# Reading the interface of a minibinder for a Paenibacillus FeS cluster biogenesis protein

The surface this binder covers is a short helix with exposed hydrophobic side chains, bordered by loops that offer charged groups and open backbone. It belongs to an FeS cluster biogenesis domain-containing protein from Paenibacillus, and the 70-residue minibinder meets it with two helices.

Target sequence: MVIQVTETAKKHIESLAGSESAIIRLAYDSEGCGCGVNGLPALWIVSAKEADDVEIQSHHLHFIIHRLQAVFFEEQLYLDSEKNYPSFRLSGDGQLYGQNIRLVDKR

Starting binder: GRELRIALRRARKIYARSRRKLQEQKRDFAREKREKGLSRGEQREIERALRMAAPFIERKRREVEALAAQ

Predicted complex (target, then binder):
């Protein structure tokens, strides 16, 4: 898996994390709805990679995903954000996974 | 038209990838059970994840069919 991060998104993440080396977990949250609809992507700052996490290749920052959630995402991902506010948008080559995503500090 | 053909091609690619990834997860699960043994909790977590992926992949298949029918 590969994620391309825009300069705007990179700057917001670095500012919120307080570091250029923060570990960001991409998650697929299916627990918020009991109706069997699509889950929502989430972005979490975490303290460490865990045993079931796998790398998402990126030029900037350190992205991981739980190996069992990789099925829900395309191989190539794009992460952007609003210019003046840390509200994120995650997409693939022909699909929008979510917008207005917040980066949550779980450290 | 061109827009429909592009959408159909992309939906087929997403479906095919999702199917391949699920099969990889099933093979990994079978190997992990054989080679290291899984706790009942680990096994239940993986089985739940595999069950959750099935309806997701079925939705992707239906999206392909709907686009192909247009």
């Amino acid at each position: 898996m590969v994620i391309q991060v825009t300069e705007t998104a990179k700057k917001h993440i670095e500012s919120l994390a307080g570091s250029e080396s923060a570990i960001i977990r991409l998650a697929y949250d299916s627990e918020g709805c009991g109706c069997g609809v699509n889950g929502l992507p989430a972005l979490w700052i975490v303290s460490a990679k865990e045993a079931d996490d796998v790398e998402i290749q990126s030029h900037h920052l350190h992205f991981i995903i739980h190996r069992l959630q990789a099925v829900f995402f395309e191989e190539q991902l794009y992460l952007d954000s609003e210019k003046n506010y840390p509200s994120f948008r995650l997409s693939g080559d022909g699909q929008l996974y979510g917008q207005n995503i917040r980066l949550v500090d779980k450290r | 038209g061109r827009e429909l053909r592009i959408a159909l091609r992309r939906a087929r690619k997403i479906y095919a990838r999702s199917r391949r990834k699920l099969q990889e997860q099933k093979r990994d699960f079978a190997r992990e059970k054989r080679e290291k043994g899984l706790s009942r909790g680990e096994q239940r977590e993986i089985e739940r994840a595999l069950r959750m992926a099935a309806p997701f992949i079925e939705r992707k298949r239906r999206e392909v069919e709907a686009l192909a029918a247009q």

On the target, the helix carries Arg67, Leu68, Ala70, Val71 and Phe72, while the loops supply Asn38, Phe73 to Glu75, and Asp93 to Gln95. Each trial makes one or more swaps in the incumbent, the best binder so far. However plausible, the structures and binding effects here are predictions, not measurements.

## Trial 1: K21L

Lys21, on the binder's first helix, rests against target Val71. What happens when leucine takes its place? The variant ranks far better and becomes the incumbent. Leu21 keeps the contact, and binder Ser18 gains a hydrogen bond to the Val71 backbone. Leucine probably covers the nonpolar valine without the cost of partly burying a charge.

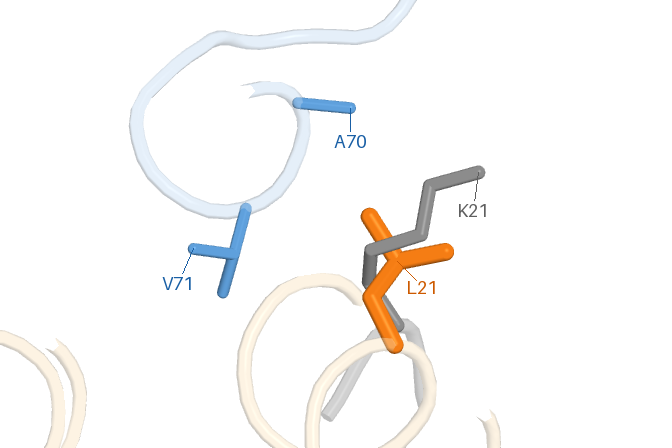
K21L beside target Ala70 and Val71, with the old side chain gray, the new one orange and target residues blue. Dashes in these pictures mark polar contacts in a single prediction; the discussion ignores those that don't recur across predictions.

## Trial 2: L21K, E32W and M52Q

Binder Leu21 covers target Val71, Glu32 forms a salt bridge with target Arg67, and Met52 grazes target Ser30 and Phe72. How do lysine, tryptophan and glutamine fare in their respective places? The combination is far inferior by the score and is dropped. No reliable binding arrangement emerges. The returning lysine and the loss of the acidic partner for Arg67 are both suspects, but their effects cannot be separated.

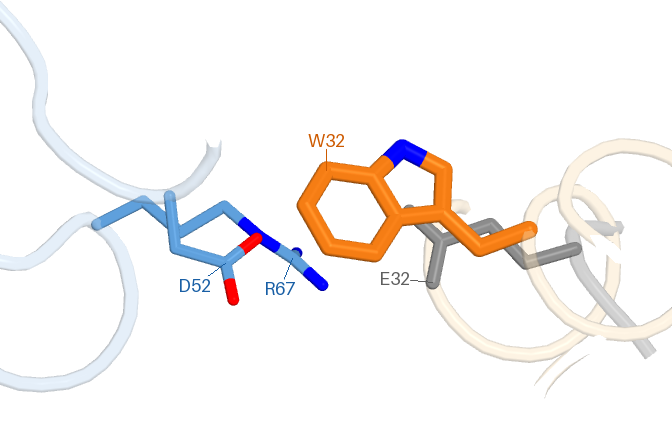
E32W near target Asp52 and Arg67, overlaid on the incumbent's pose.

## Trial 3: K60T

Lys60, on the binder's second helix, hydrogen-bonds to target Gln95. Can threonine stand in? The swap is computed to be strongly unfavorable, so lysine stays. The binder's placement becomes uncertain, perhaps because threonine is too short to reach Gln95 and is less suited to a helix.

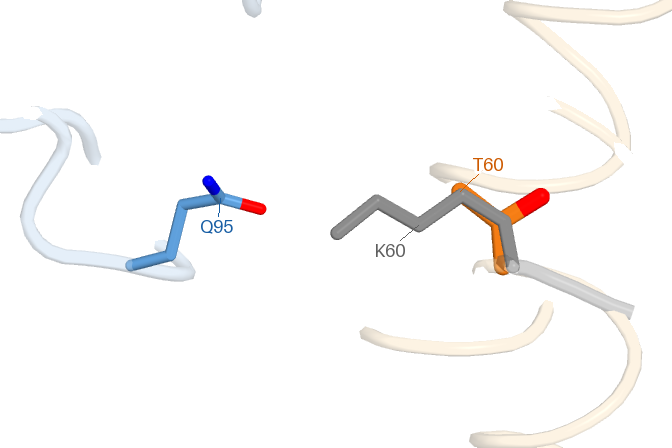
K60T near target Gln95, overlaid on the incumbent's pose.

## Trial 4: R59P

Binder Arg59 donates a hydrogen bond to target Asn38. What does proline do here? It ranks far worse, and arginine is kept. The complex cannot be modelled with confidence. Proline lacks both arginine's donor groups and a backbone amide hydrogen, so it likely removes the bond and distorts the second helix.

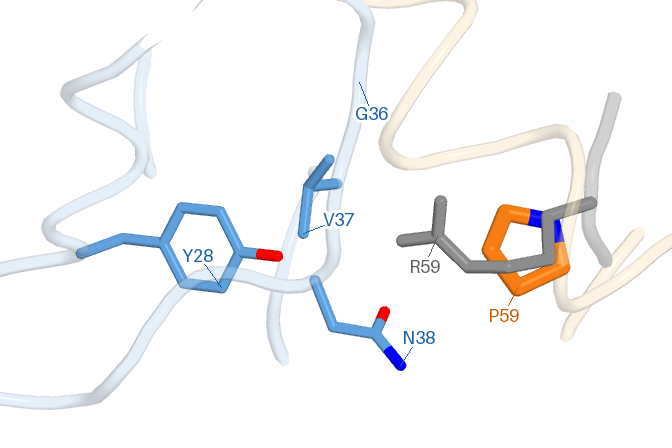
R59P near target Tyr28, Gly36, Val37 and Asn38, overlaid on the incumbent's pose.

## Trial 5: R17S, S18A and F56H

Binder Arg17 hydrogen-bonds to the target backbone at Ala70 and Phe73, lies against Glu74 and Glu75, and forms a salt bridge with the latter. Binder Ser18 bonds to the backbone of target Val71, and Phe56 meets target Phe72. What if they become serine, alanine and histidine?

By the score the variant is far inferior, and the incumbent holds. Ser17 has no lasting contact, Ala18 only brushes Val71, and His56 still meets Phe72. Binder Arg10 also loses target Gly94. Removing the Arg17 network is a plausible cause, though this trial does not isolate it.

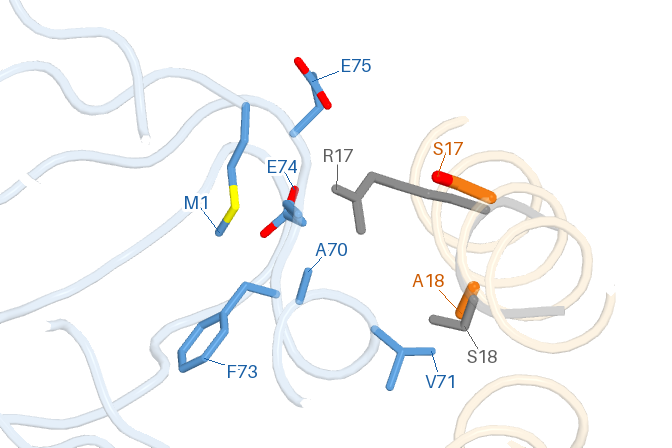
R17S and S18A with target Ala70, Val71 and Phe73 to Glu75.

## Trial 6: R17N

Can asparagine, as the only swap, take over binder Arg17's backbone bonds and its contacts with target Glu74 and Glu75? The design ranks far worse, so arginine remains. Asn17 merely skims target Phe73 to Glu75, suggesting that this site needs arginine's reach and positive charge.

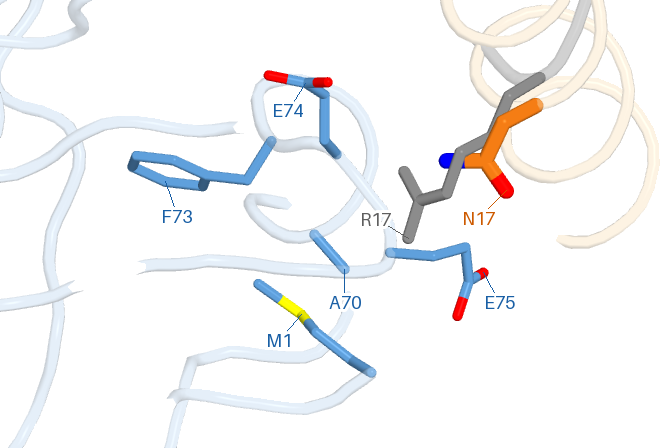
R17N with target Ala70 and Phe73 to Glu75.

## Trial 7: R10N

Binder Arg10 leans on target Asp93 and Gly94. How does the same exchange play out here? It is computed to be favorable, and R10N joins the incumbent. Asn10 touches Gly94 and hydrogen-bonds to the Asp93 backbone. The gain may owe less to that bond than to removing a long, flexible side chain from beside the loop.

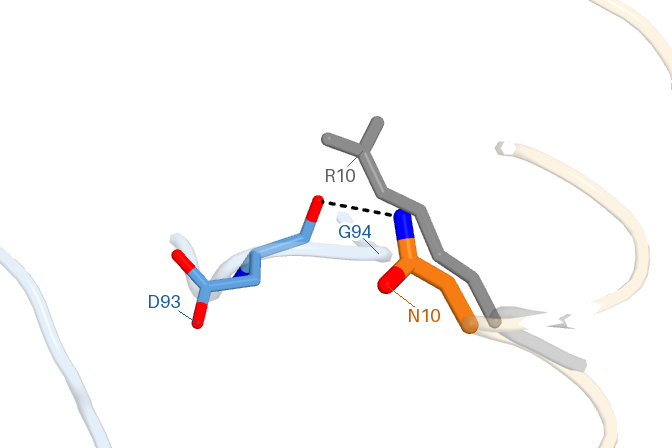
R10N with target Asp93 and Gly94.

## Trial 8: I14T

Binder Ile14 sits against target Glu74 and Gly94. Does the smaller, more polar threonine suit this spot? The variant ranks worse and is set aside. Thr14 keeps only Glu74, and binder Asn10 also loses Gly94. Binder Arg48 gains a salt bridge to target Glu31, and Ile57 a contact with target Val71, but these apparently do not offset the reduced nonpolar cover.

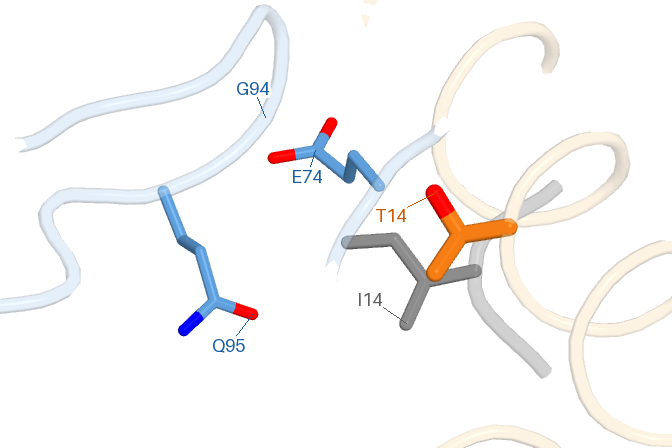
I14T with target Glu74, Gly94 and Gln95.

## Trial 9: Q25K

Binder Gln25 hydrogen-bonds to the backbone of target Arg67 and rests on target Leu68. Could lysine do the same job? The swap is far inferior by the score, and glutamine stays. No dependable pose is found. One possible reason is that lysine puts a positive charge close to both Arg67 and a nonpolar leucine.

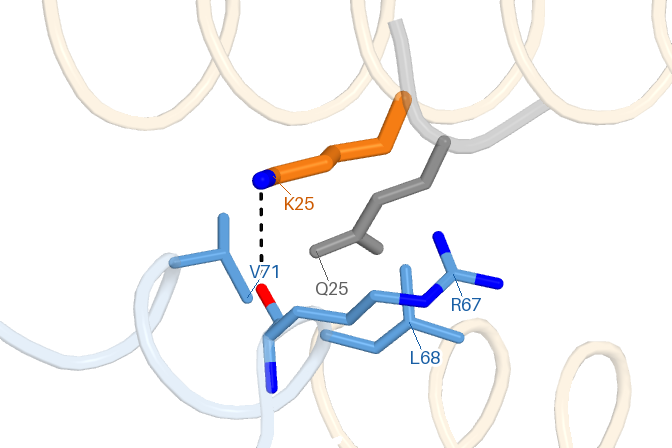
Q25K near target Arg67, Leu68 and Val71.

## Trial 10: F29Y, F56H and I57V

Binder Phe29 has no regular target partner, Phe56 presses on target Phe72, and Ile57 lightly touches target Val71. What comes of tyrosine, histidine and valine together? This variant is superior by the score, and all three swaps enter the incumbent.

The new residues behave much like the old. Binder Ala53 now meets Val71, while Ser18 and Arg59 lose hydrogen bonds to the target backbone at Val71 and Gly36. These contacts do not clearly explain the gain, and no single swap can claim it.

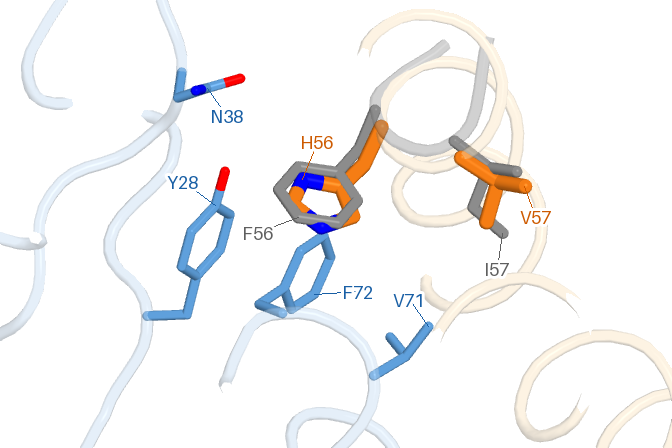
F56H and I57V with target Tyr28, Asn38, Val71 and Phe72.

## Trial 11: N10G

Binder Asn10 bonds to the backbone of target Asp93 and touches Gly94 beside it. What if glycine removes the side chain altogether? The ranking is about the same, and asparagine is retained. Gly10 makes no persistent contact, which suggests that the hydrogen bond contributes little.

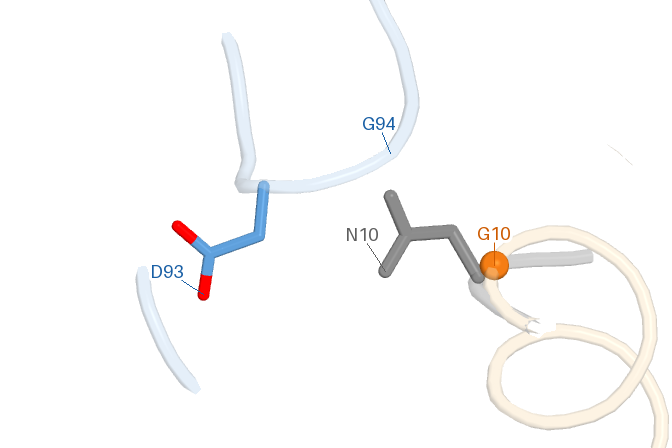
N10G with target Asp93 and Gly94.

## Trial 12: I14F

Binder Ile14 contacts target Glu74 and Gly94. How does a larger, aromatic side chain compare? Phenylalanine is computed to be roughly neutral, leaving the incumbent in place. Phe14 reaches target Phe72, Phe73, Glu74 and Tyr97. Binder Arg17 adds a bond to the backbone of target Ala70, and Arg48 and His56 pick up target Glu31 and Val71, respectively. The extra contacts bring no advantage, perhaps because isoleucine already supplies enough nonpolar bulk.

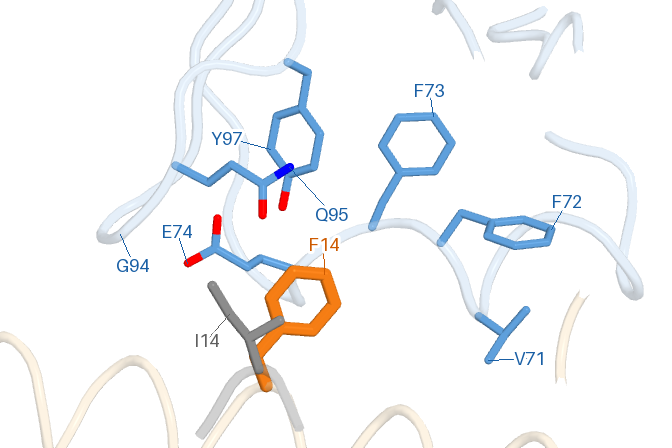
I14F with target Phe72, Phe73, Glu74, Gly94 and Tyr97.

## Trial 13: M52V

Binder Met52 makes glancing contact with target Tyr28, Ser30 and Phe72. Does a compact valine change things? The two designs are about level by the score, so methionine stays. Val52 settles against Phe72 while binder Ala53 loses target Val71, possibly an even trade.

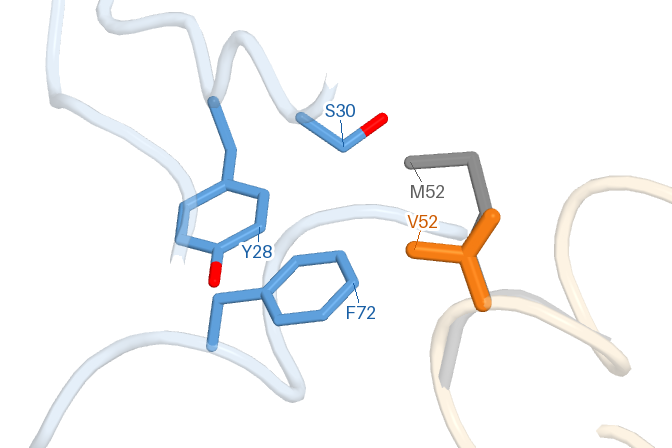
M52V with target Tyr28, Ser30 and Phe72.

## Trial 14: A53W

The methyl group of binder Ala53 meets target Val71. What does tryptophan's broad ring system do there? It ranks far worse and is not kept. The binder no longer has a well-defined placement, most likely because the second helix lies too close to the target to admit such bulk.

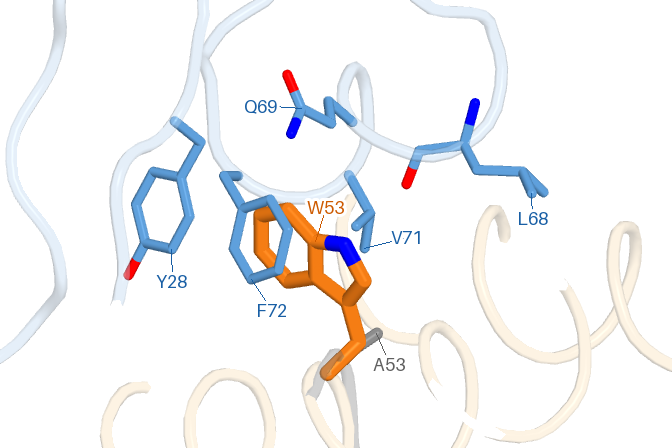
A53W near target Tyr28, Leu68, Val71 and Phe72, overlaid on the incumbent's pose.

## Trial 15: S18V, I46Q and R48L

Binder Ser18 now only brushes target Val71, Ile46 lies on target Leu68, and Arg48 grazes target Ser30 and Glu31. How do valine, glutamine and leucine fare? The set is computed to be unfavorable, and none is carried forward.

Val18 sits against Val71, Gln46 retains Leu68, and Leu48 has no stable partner. Binder Ala53 loses Val71, and binder Glu45 comes close to target Asp52. That repulsion, or a polar amide on Leu68, may contribute, but the cause is not isolated.

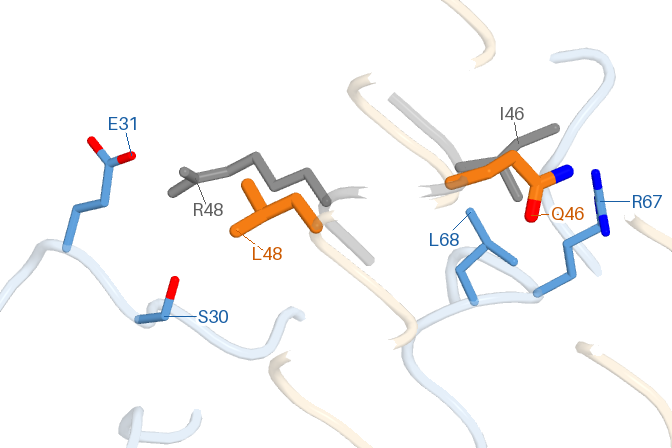
I46Q and R48L with target Ser30, Glu31, Arg67 and Leu68.

## Trial 16: Q25H

Binder Gln25 still holds the backbone of target Arg67 and touches target Leu68. Can histidine fill that role? It ranks about equally, and the incumbent is unchanged. His25 reproduces both contacts. Set beside the lysine result, this suggests that the site suits a largely neutral hydrogen-bond donor.

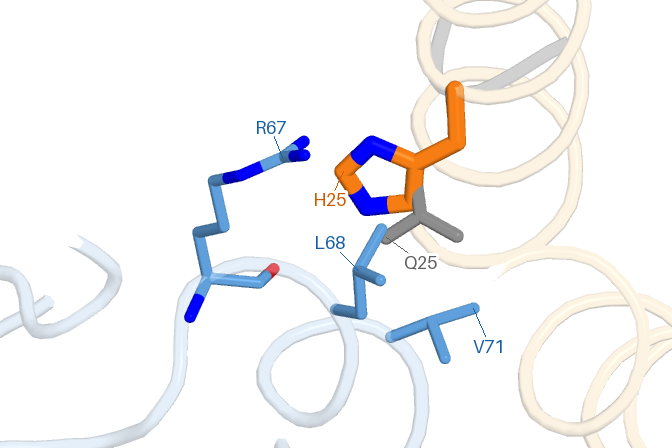
Q25H with target Arg67, Leu68 and Val71.

## Trial 17: N10H

What about histidine in place of binder Asn10, with its backbone bond to target Asp93 and its contact with target Gly94? The score hardly moves, and asparagine stays. His10 lies against both residues without the bond. Asparagine, glycine and histidine all fare alike, so the earlier gain probably came from removing arginine.

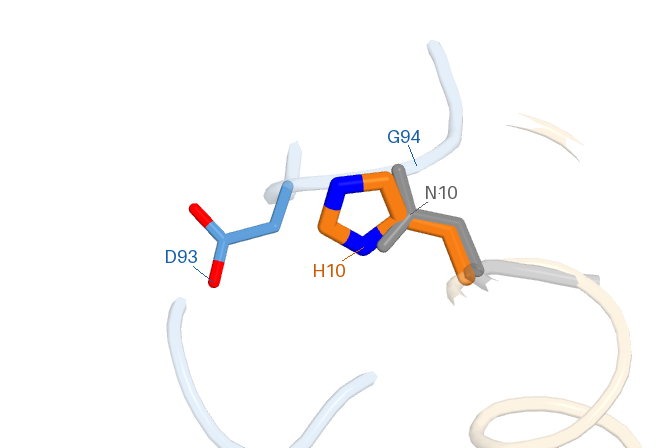
N10H with target Asp93 and Gly94.

## Trial 18: I14F, L22Y and I46W

Binder Ile14 meets target Glu74 and Gly94, Leu22 skims target Val71, and Ile46 covers target Leu68. What do three aromatic replacements bring? Their combined effect is computed to be about neutral, and they are not adopted.

Phe14 again reaches target Phe72 to Glu74 and Tyr97, Tyr22 still skims Val71, and Trp46 spans target Arg67 and Leu68. Binder Arg17 and Gln25 add bonds to the target backbone at Ala70 and Leu68, and binder His56 gains Val71. The contacts do not explain why this broader interface ranks no higher.

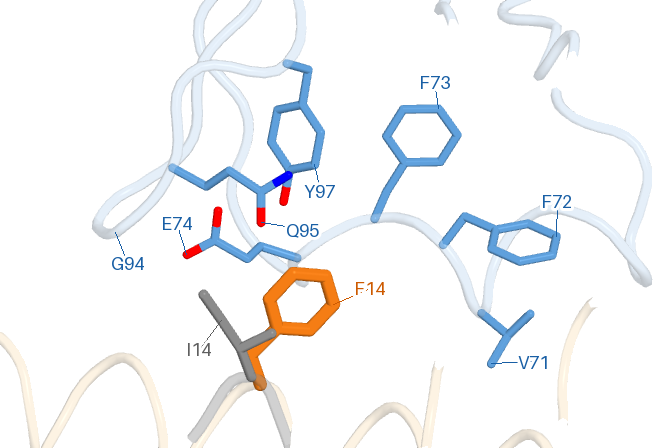
I14F with target Val71 to Glu74, Gly94, Gln95 and Tyr97.

## Trial 19: S18Y

Binder Ser18 lies just within reach of target Val71. How does tyrosine behave in its place? The variant is far inferior by the score, so serine remains. No convincing complex is predicted. The ring probably crowds the target, since a residue with little contact need not have room to grow.

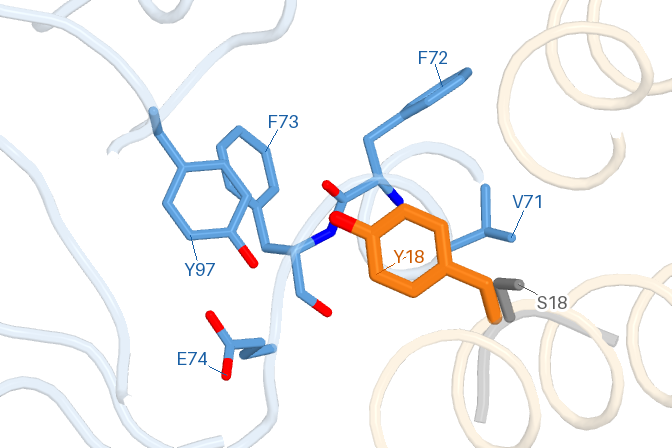
S18Y near target Val71 to Glu74 and Tyr97, overlaid on the incumbent's pose.

## What this target wants from a binder

The best design overall is the incumbent from trial 10. It carries R10N, K21L, F29Y, F56H and I57V, ranks far better than the start, and has a confidently predicted interface.

Its sequence: GRELRIALRNARKIYARSRRLLQEQKRDYAREKREKGLSRGEQREIERALRMAAPHVERKRREVEALAAQ

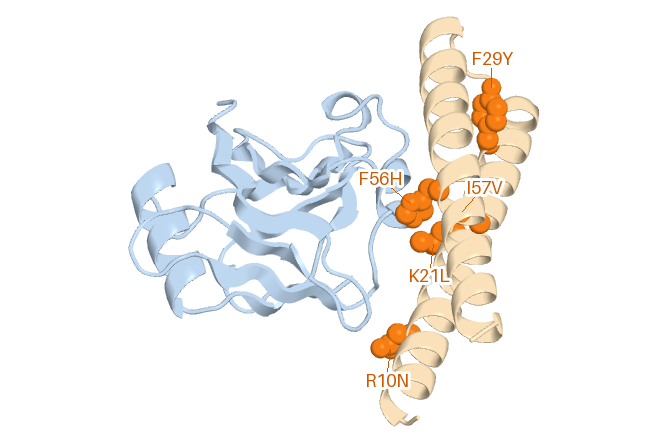
The whole complex, with the target pale blue, the binder pale orange and side chains that differ from the start as orange spheres.

The predictions favor nonpolar cover for the target's short helix. Binder Leu21 lies on target Ala70 and Val71, Ala53 on target Val71, and Ile46 and Ala49 on target Leu68, with the ring of binder His56 against target Phe72. Binder position 14 does best with a sizeable hydrophobic residue, either isoleucine or phenylalanine.

Around that core, they favor polar side chains with enough reach: binder Arg17 for target Glu75 and the nearby backbone, glutamine or histidine at 25 for the backbone of target Arg67, and Lys60 for target Gln95. Binder Glu32 and Arg59 pair with target Arg67 and Asn38, although the trials do not isolate the worth of those contacts. Binder position 10 accepts asparagine, glycine or histidine.

The predictions argue against lysine at binder positions 21 and 25, arginine at 10, short replacements at 17 and 60, threonine at 14, proline at 59, and large rings at 18 and 53. Where extra bulk does fit, added contacts alone do not improve predicted binding.